Student: The target is a bacterial XRE family transcriptional regulator: MIVYDKFWETMKRCEESTYTLINHYNISSGTIDRIRKGQGITTAKLDDFCQIFHCRVEDLITYVEPADGEPHSPYSEKSPK

The starting nanobody, numbered sequentially along its chain, is: QVQLQESGGGLVQAGGSLRLSCAASGSDFSRNKMGWYRQAPGKEREFVATIYIFGNTNYADSVKGRFTISRDNAKNTVYLQMNSLKPEDTAVYYCAVRGAYRSRYGELSYYWGQGTQVTVSS

A model of the two together, with the target as the first chain:
Amino acid sequence: MIVYDKFWETMKRCEESTYTLINHYNISSGTIDRIRKGQGITTAKLDDFCQIFHCRVEDLITYVEPADGEPHSPYSEKSPK
Amino acid sequence: QVQLQESGGGLVQAGGSLRLSCAASGSDFSRNKMGWYRQAPGKEREFVATIYIFGNTNYADSVKGRFTISRDNAKNTVYLQMNSLKPEDTAVYYCAVRGAYRSRYGELSYYWGQGTQVTVSS
């Protein structure tokens, strides 16, 4: 599971806000809403944020092992043989 | 090596004008916000103005309406036009651009110029 906890910390530490991202860097409010909801964003958006914050991808996102009982299947469309 | 060099400071009478320049070298800052800060003797460095990558600006309340930040990306240069100067504007003026951020170290770094002195006499 990809989480965005570091995104919010990095934004505040870099002295930016959702206001400045939307109004001064032309980030869509939809992208911000996806991050708030823990939903996926494109790698192009990760590139944009690394450029804005002068940071690395690891300062924006983290992979966390799914907890027991949480559904997660990157293979849901095809069964491995 | 990144270097920022301010110029255009000097002595001016109250009500006068000065234009500061900050020439950057060692990197292209056209995709970075850039800012001006100032420090009066015995005081903390304070924010003056910022210009963002698409030209939006933000100003400290104390200078709004009197100061104008601008940039020329082809020259990798940022400017501060200072009008209606007051003795309270006397300070060393610095330009700045944010350096790398790494959450692992918890540090936000800036590249700073050496500063240029602005003195406003009454």

Tutor: None of these binders has been made or tested, so every structure and binding effect is a prediction.

Student: What does R102V in CDR3 do?

Tutor: It is expected to reduce affinity. The arginine hydrogen-bonds to the backbone of target H54 and lies against target R56, despite their like charges. The short valine only grazes H54, and the binder's S103 and Y110 also lose hydrogen bonds, to target D59 and E15.

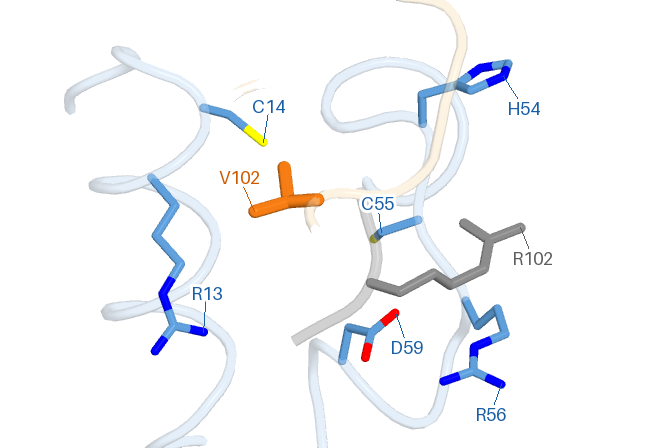
R102V near target H54, R56 and D59, with the old side chain gray, the new one orange and target residues blue. Only one of the repeated predictions is pictured each time, with dashes for its possible hydrogen bonds; a bond that most other predictions lack is treated as absent in the text.

Student: And R98N, in the same loop?

Tutor: That candidate is expected to be a much weaker binder. R98 hydrogen-bonds to the backbone of target C14 and I52 and forms a salt bridge with target E16. Asparagine probably lacks the reach and charge for this, though no reliable pose emerges to confirm it.

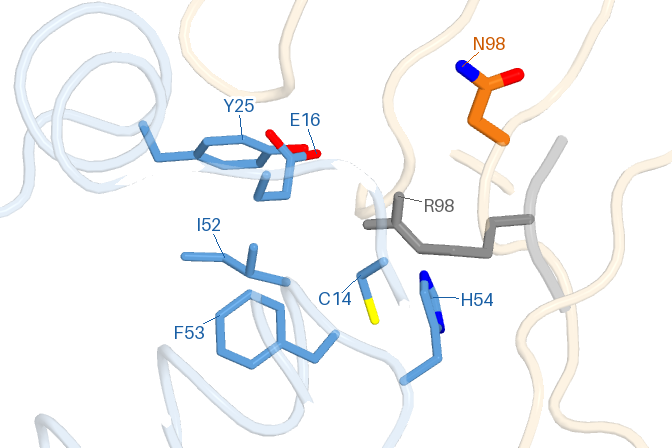
R98N with target C14, E16 and I52.

Student: Suppose we combine R31P in CDR1, Y52F in CDR2 and S103P in CDR3.

Tutor: Together they are expected to reduce affinity sharply. The original residues touch target Q51, H24 with Y25, and D59, respectively. Prolines restrict the backbone and phenylalanine lacks tyrosine's hydroxyl, but the binder cannot be placed with confidence, and no mutation can be singled out.

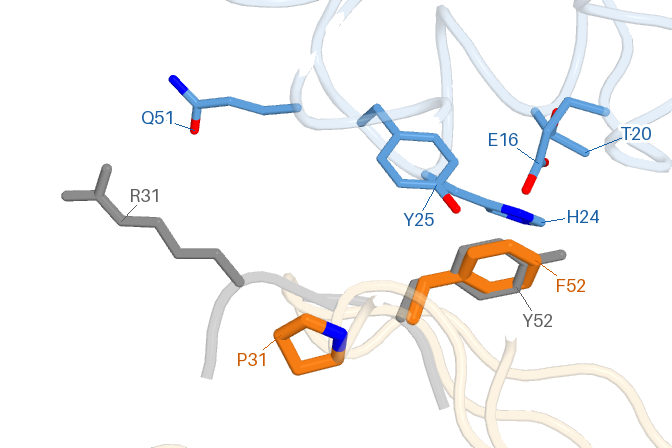
Y52F and R31P with target H24, Y25 and Q51.

Student: What about N56Q in CDR2, with R102Y and S103H?

Tutor: A weaker binder is expected. Q56 keeps its contact with target H24 and adds a hydrogen bond to the backbone of target N23, while H103 reaches target K6 and E9. Y102 still rests on target R56 but loses the bond to the H54 backbone. That loss may matter, though the mutations are not separated, and added contacts alone do not ensure a gain.

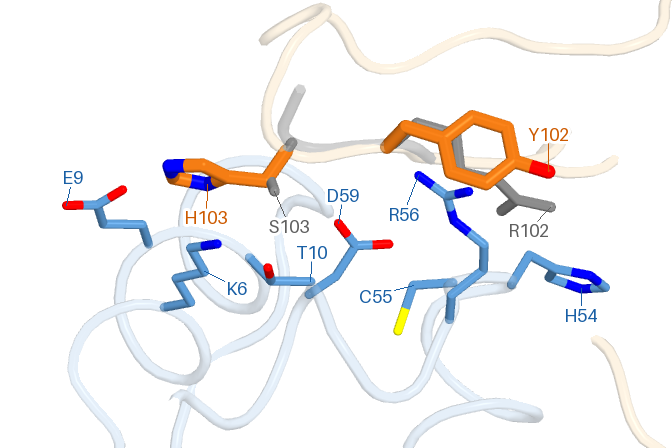
S103H and R102Y with target K6, E9, H54, R56 and D59.

Student: How does A100G in CDR3 fare?

Tutor: It is expected to reduce affinity. The alanine only brushes target H54, so contacts explain little, and the variant's pose is uncertain. Glycine may make the loop too flexible.

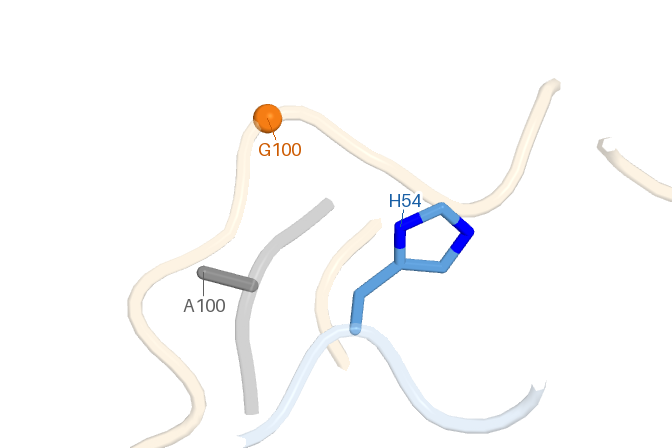
A100G beside target H54, with the variant laid onto the earlier pose.

Student: And its neighbor, with Y101P?

Tutor: This candidate is also expected to be a weaker binder. The tyrosine lies against target T10, R13 and C14, and its backbone hydrogen-bonds to that of target H54. Proline, with no aromatic ring or backbone NH, keeps no lasting contact. Backbone hydrogen bonds involving the binder's R102 and S103 go too, suggesting that Y101 seats this stretch of loop.

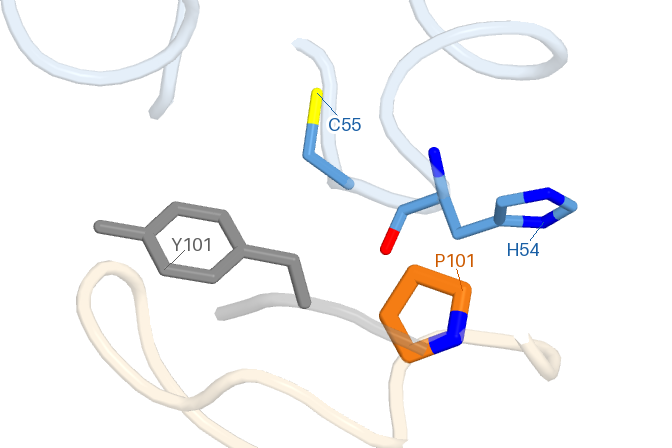
Y101P near target H54 and C55, with the old binder laid onto the new pose.

Student: What happens with Y52R?

Tutor: Affinity is expected to fall steeply. Y52 sits against the rings of target H24 and Y25, and a flexible, charged arginine is probably a poor substitute there. The variant has no dependable pose, so this remains an inference.

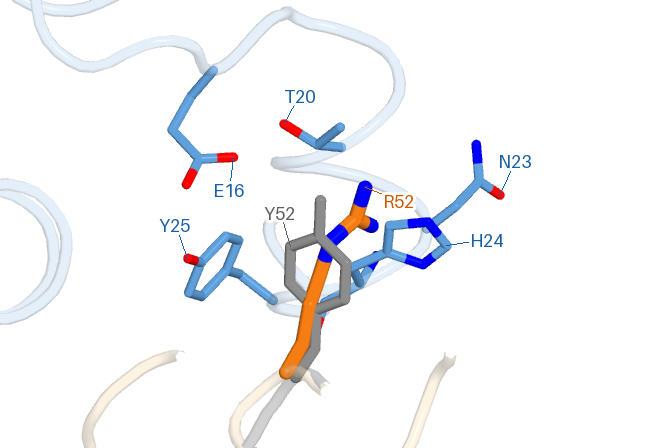
Y52R with target H24 and Y25, the variant laid onto the earlier pose.

Student: Take M34V in CDR1, N58E in CDR2 and L108V in CDR3.

Tutor: The combination is expected to enhance affinity, and it becomes the running best. Binder position 58 had no persistent contact, but the longer glutamate accepts a hydrogen bond from target H24. Position 34 stays off the target. V108 gives up leucine's packing on target C14 and E15 and just skims R13, while binder R31 leaves target Q51. The new hydrogen bond is a plausible contributor, but the credit belongs to the set.

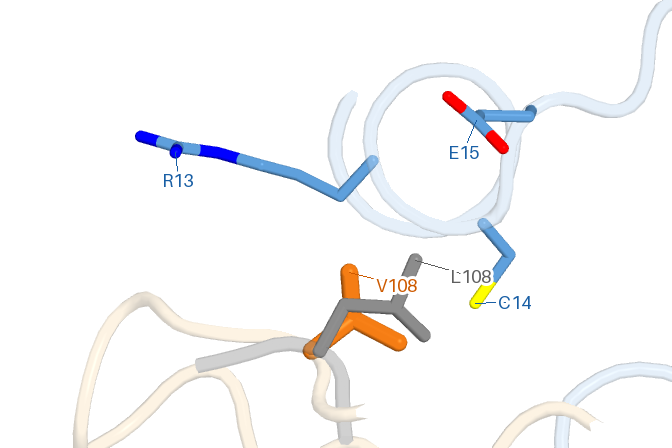
L108V with target R13, C14 and E15.

Student: What does N32H in CDR1 do on that background?

Tutor: It is expected to give a stronger binder, and it joins the running best. Histidine keeps asparagine's hydrogen bond to target H54 and also packs against that residue. Further hydrogen bonds appear from binder R31 to H54, and from binder K33 and R98 to the backbone of target E15 and F53. R98 loses its salt bridge with target E16, but a ring that both bonds and packs seems to more than compensate.

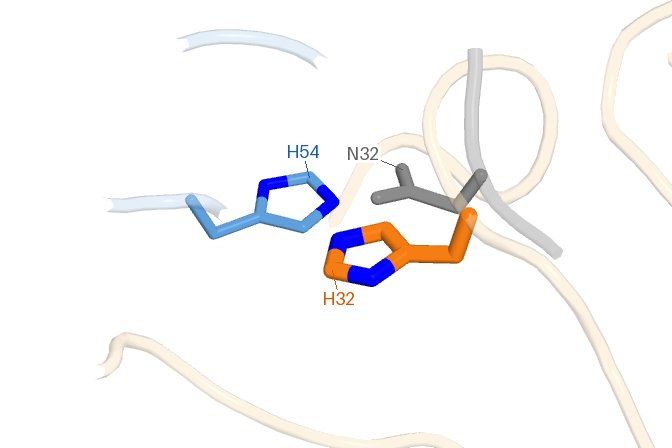
N32H beside target H54.

Student: How about V108P?

Tutor: A much weaker binder is expected. In the running best, V108 rests on target R13, and proline loses that contact. Binder R98 trades its bonds to the backbone of target I52 and F53 for contacts with R13 and E15, and binder K33 lets go of the E15 backbone. Proline may be reshaping CDR3.

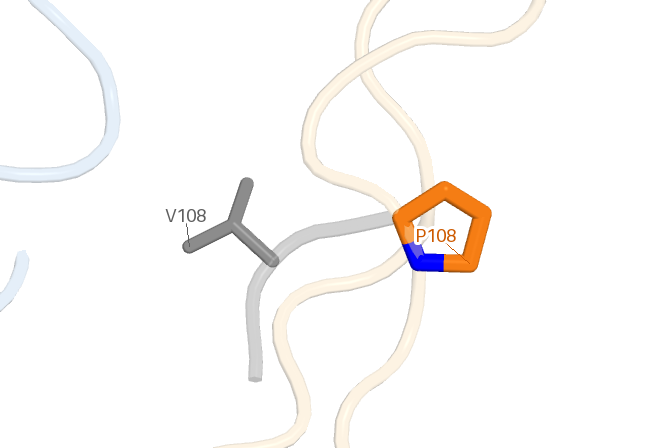
V108P, with the old binder laid onto the new pose and no target residues drawn.

Student: What if R31Y, R102K and Y110N come together?

Tutor: They are expected to reduce affinity greatly. In the running best, R31 and R102 hydrogen-bond to target H54, and Y110, in CDR3, to target E15. Lysine preserves the charge at 102 but not arginine's shape, and asparagine is much shorter than tyrosine. With no trustworthy pose, the cause cannot be narrowed down.

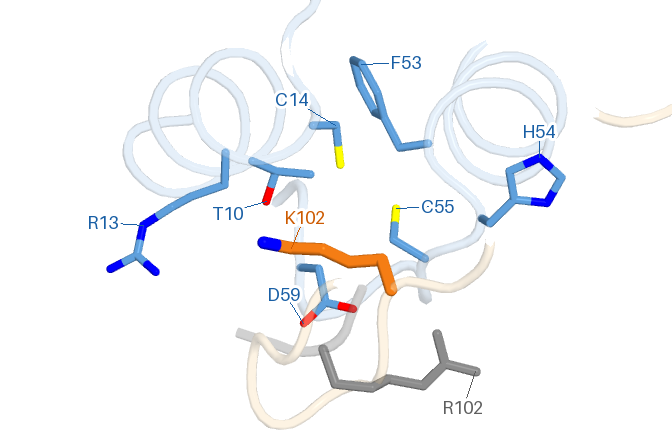
R102K with target F53, H54, C55 and D59, the variant laid onto the earlier pose.

Student: What does Y101K do?

Tutor: This candidate is expected to be a far weaker binder. Lysine holds none of tyrosine's contacts, and the binder's R102 and S103 again lose bonds to target H54 and D59. Unlike proline, lysine has a backbone NH, so the two results together point to the ring's packing. Positive charge near target R13 may add to the cost.

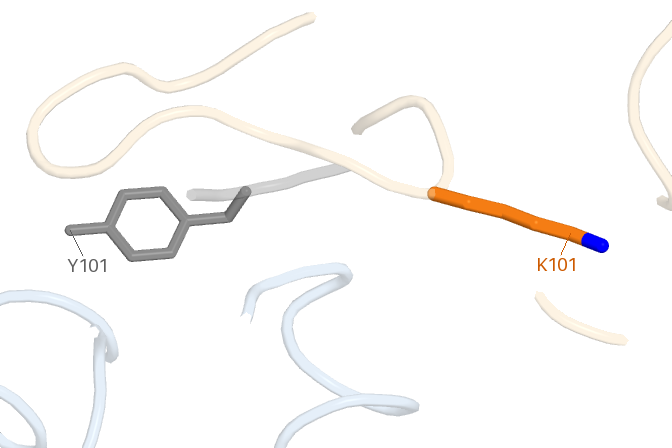
Y101K, with the old binder laid onto the new pose and no target residues drawn.

Student: And Y52Q?

Tutor: It is expected to reduce affinity markedly, and its pose is unresolved. Y52 now covers target T20 as well as H24 and Y25. Neutral glutamine and charged arginine both fare badly here, which suggests that the missing ring matters more than charge.

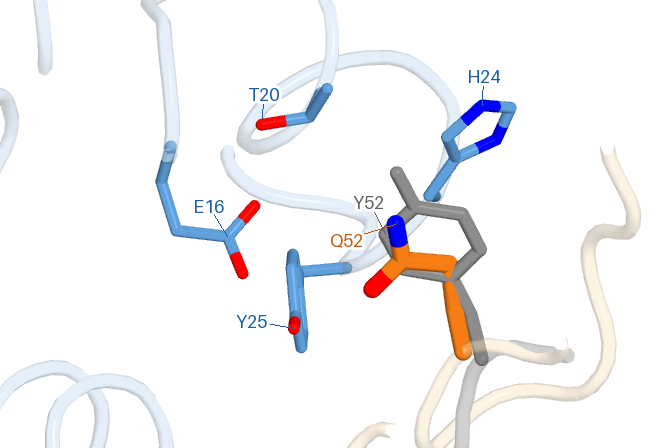
Y52Q with target T20, H24 and Y25, the variant laid onto the earlier pose.

Student: What about reversing a charge with R102D?

Tutor: Affinity is expected to stay about the same, so the running best keeps its arginine. Aspartate forms a salt bridge with target R56, but sits near the negative target D59 and loses the bond to the H54 backbone. Binder Y101 and R104 gain packing, while R98 loses bonds to the backbone of target C14 and I52. These changes seem to cancel. The salt bridge may supply compensation that valine and tyrosine could not.

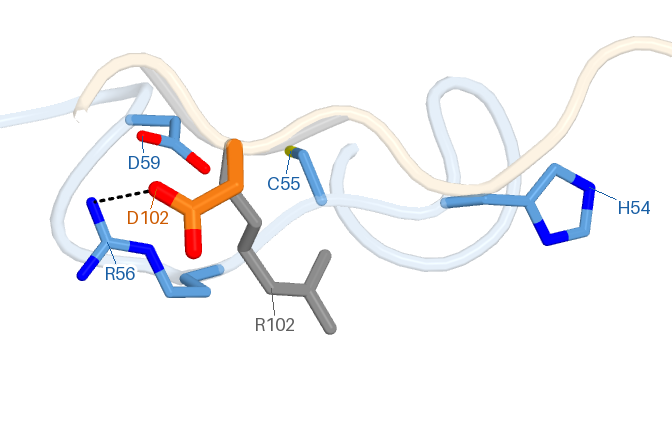
R102D with target H54, R56 and D59.

Student: How does K33N do with S103R and R104D, both in CDR3?

Tutor: That set is expected to make a much weaker binder. N33 contacts target Y25 but abandons lysine's salt bridge with target E16 and its bond to the E15 backbone. R103 gives up serine's bonds to target D59 and pairs with target E9, close to the positive K6. D104 removes a like charge near target R56 but finds no partner, and binder E58 loses target H24. Any of these could contribute.

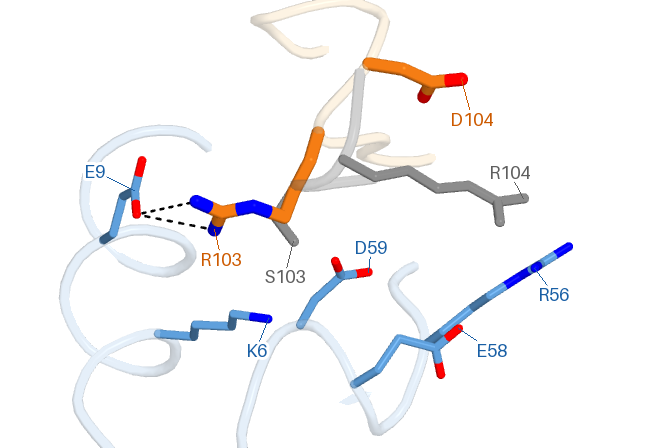
S103R and R104D with target K6, E9, R56 and D59.

Student: And H32V?

Tutor: Valine is expected to reduce affinity. It neither bonds to nor packs on target H54, and the neighboring hydrogen bonds that arrived with histidine disappear. Binder R98 regains its salt bridge with target E16, apparently not enough to make up for them.

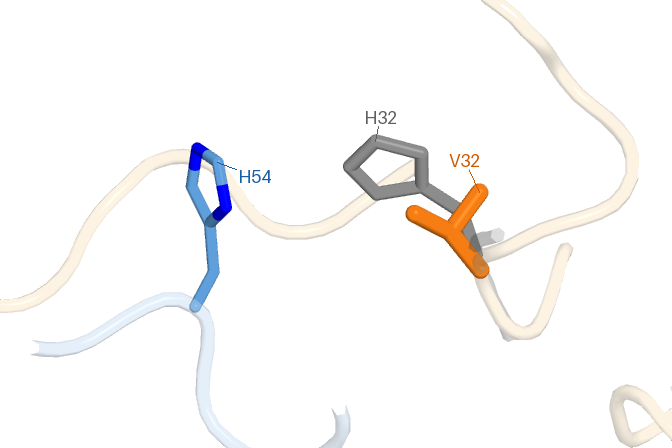
H32V beside target H54.

Student: Which design is best overall?

Tutor: The one carrying N32H, M34V, N58E and L108V. It is expected to be a much stronger binder than the start, although its modelled interface is only moderately certain. Its sequence is: QVQLQESGGGLVQAGGSLRLSCAASGSDFSRHKVGWYRQAPGKEREFVATIYIFGNTEYADSVKGRFTISRDNAKNTVYLQMNSLKPEDTAVYYCAVRGAYRSRYGEVSYYWGQGTQVTVSS

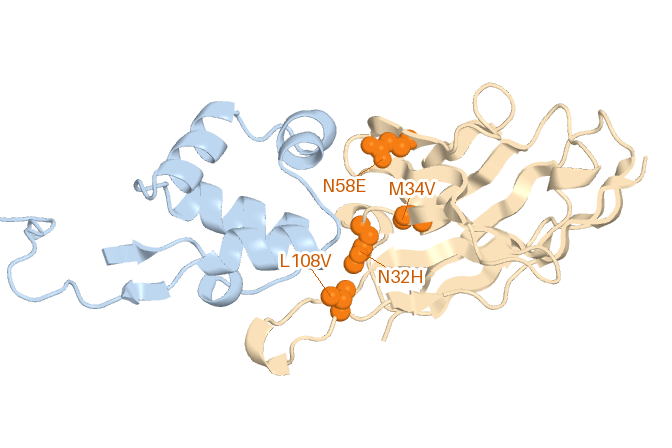
The final complex, with the target pale blue, the binder pale orange and side chains that differ from the start as orange spheres.

Student: What does this target want from a binder?

Tutor: The predictions favor tyrosine at binder position 52, against target T20, H24 and Y25, and at 101, against target T10, R13 and C14. They favor a long arginine at 98 to reach the target backbone around C14, I52 and F53, and a histidine at 32 that both bonds to and packs on target H54. Position 102 accepts arginine or aspartate beside target R56, so removing a like charge is no sure gain.

Support is less direct for binder K33 at target E16, E58 at target H24, S103 at target D59 and Y110 at target E15, since these were changed only in combinations. The predictions argue against replacing the tyrosines at 52 and 101 with flexible polar side chains, shortening R98, putting valine at 32 or 102, and introducing glycine at 100 or proline at 101 or 108.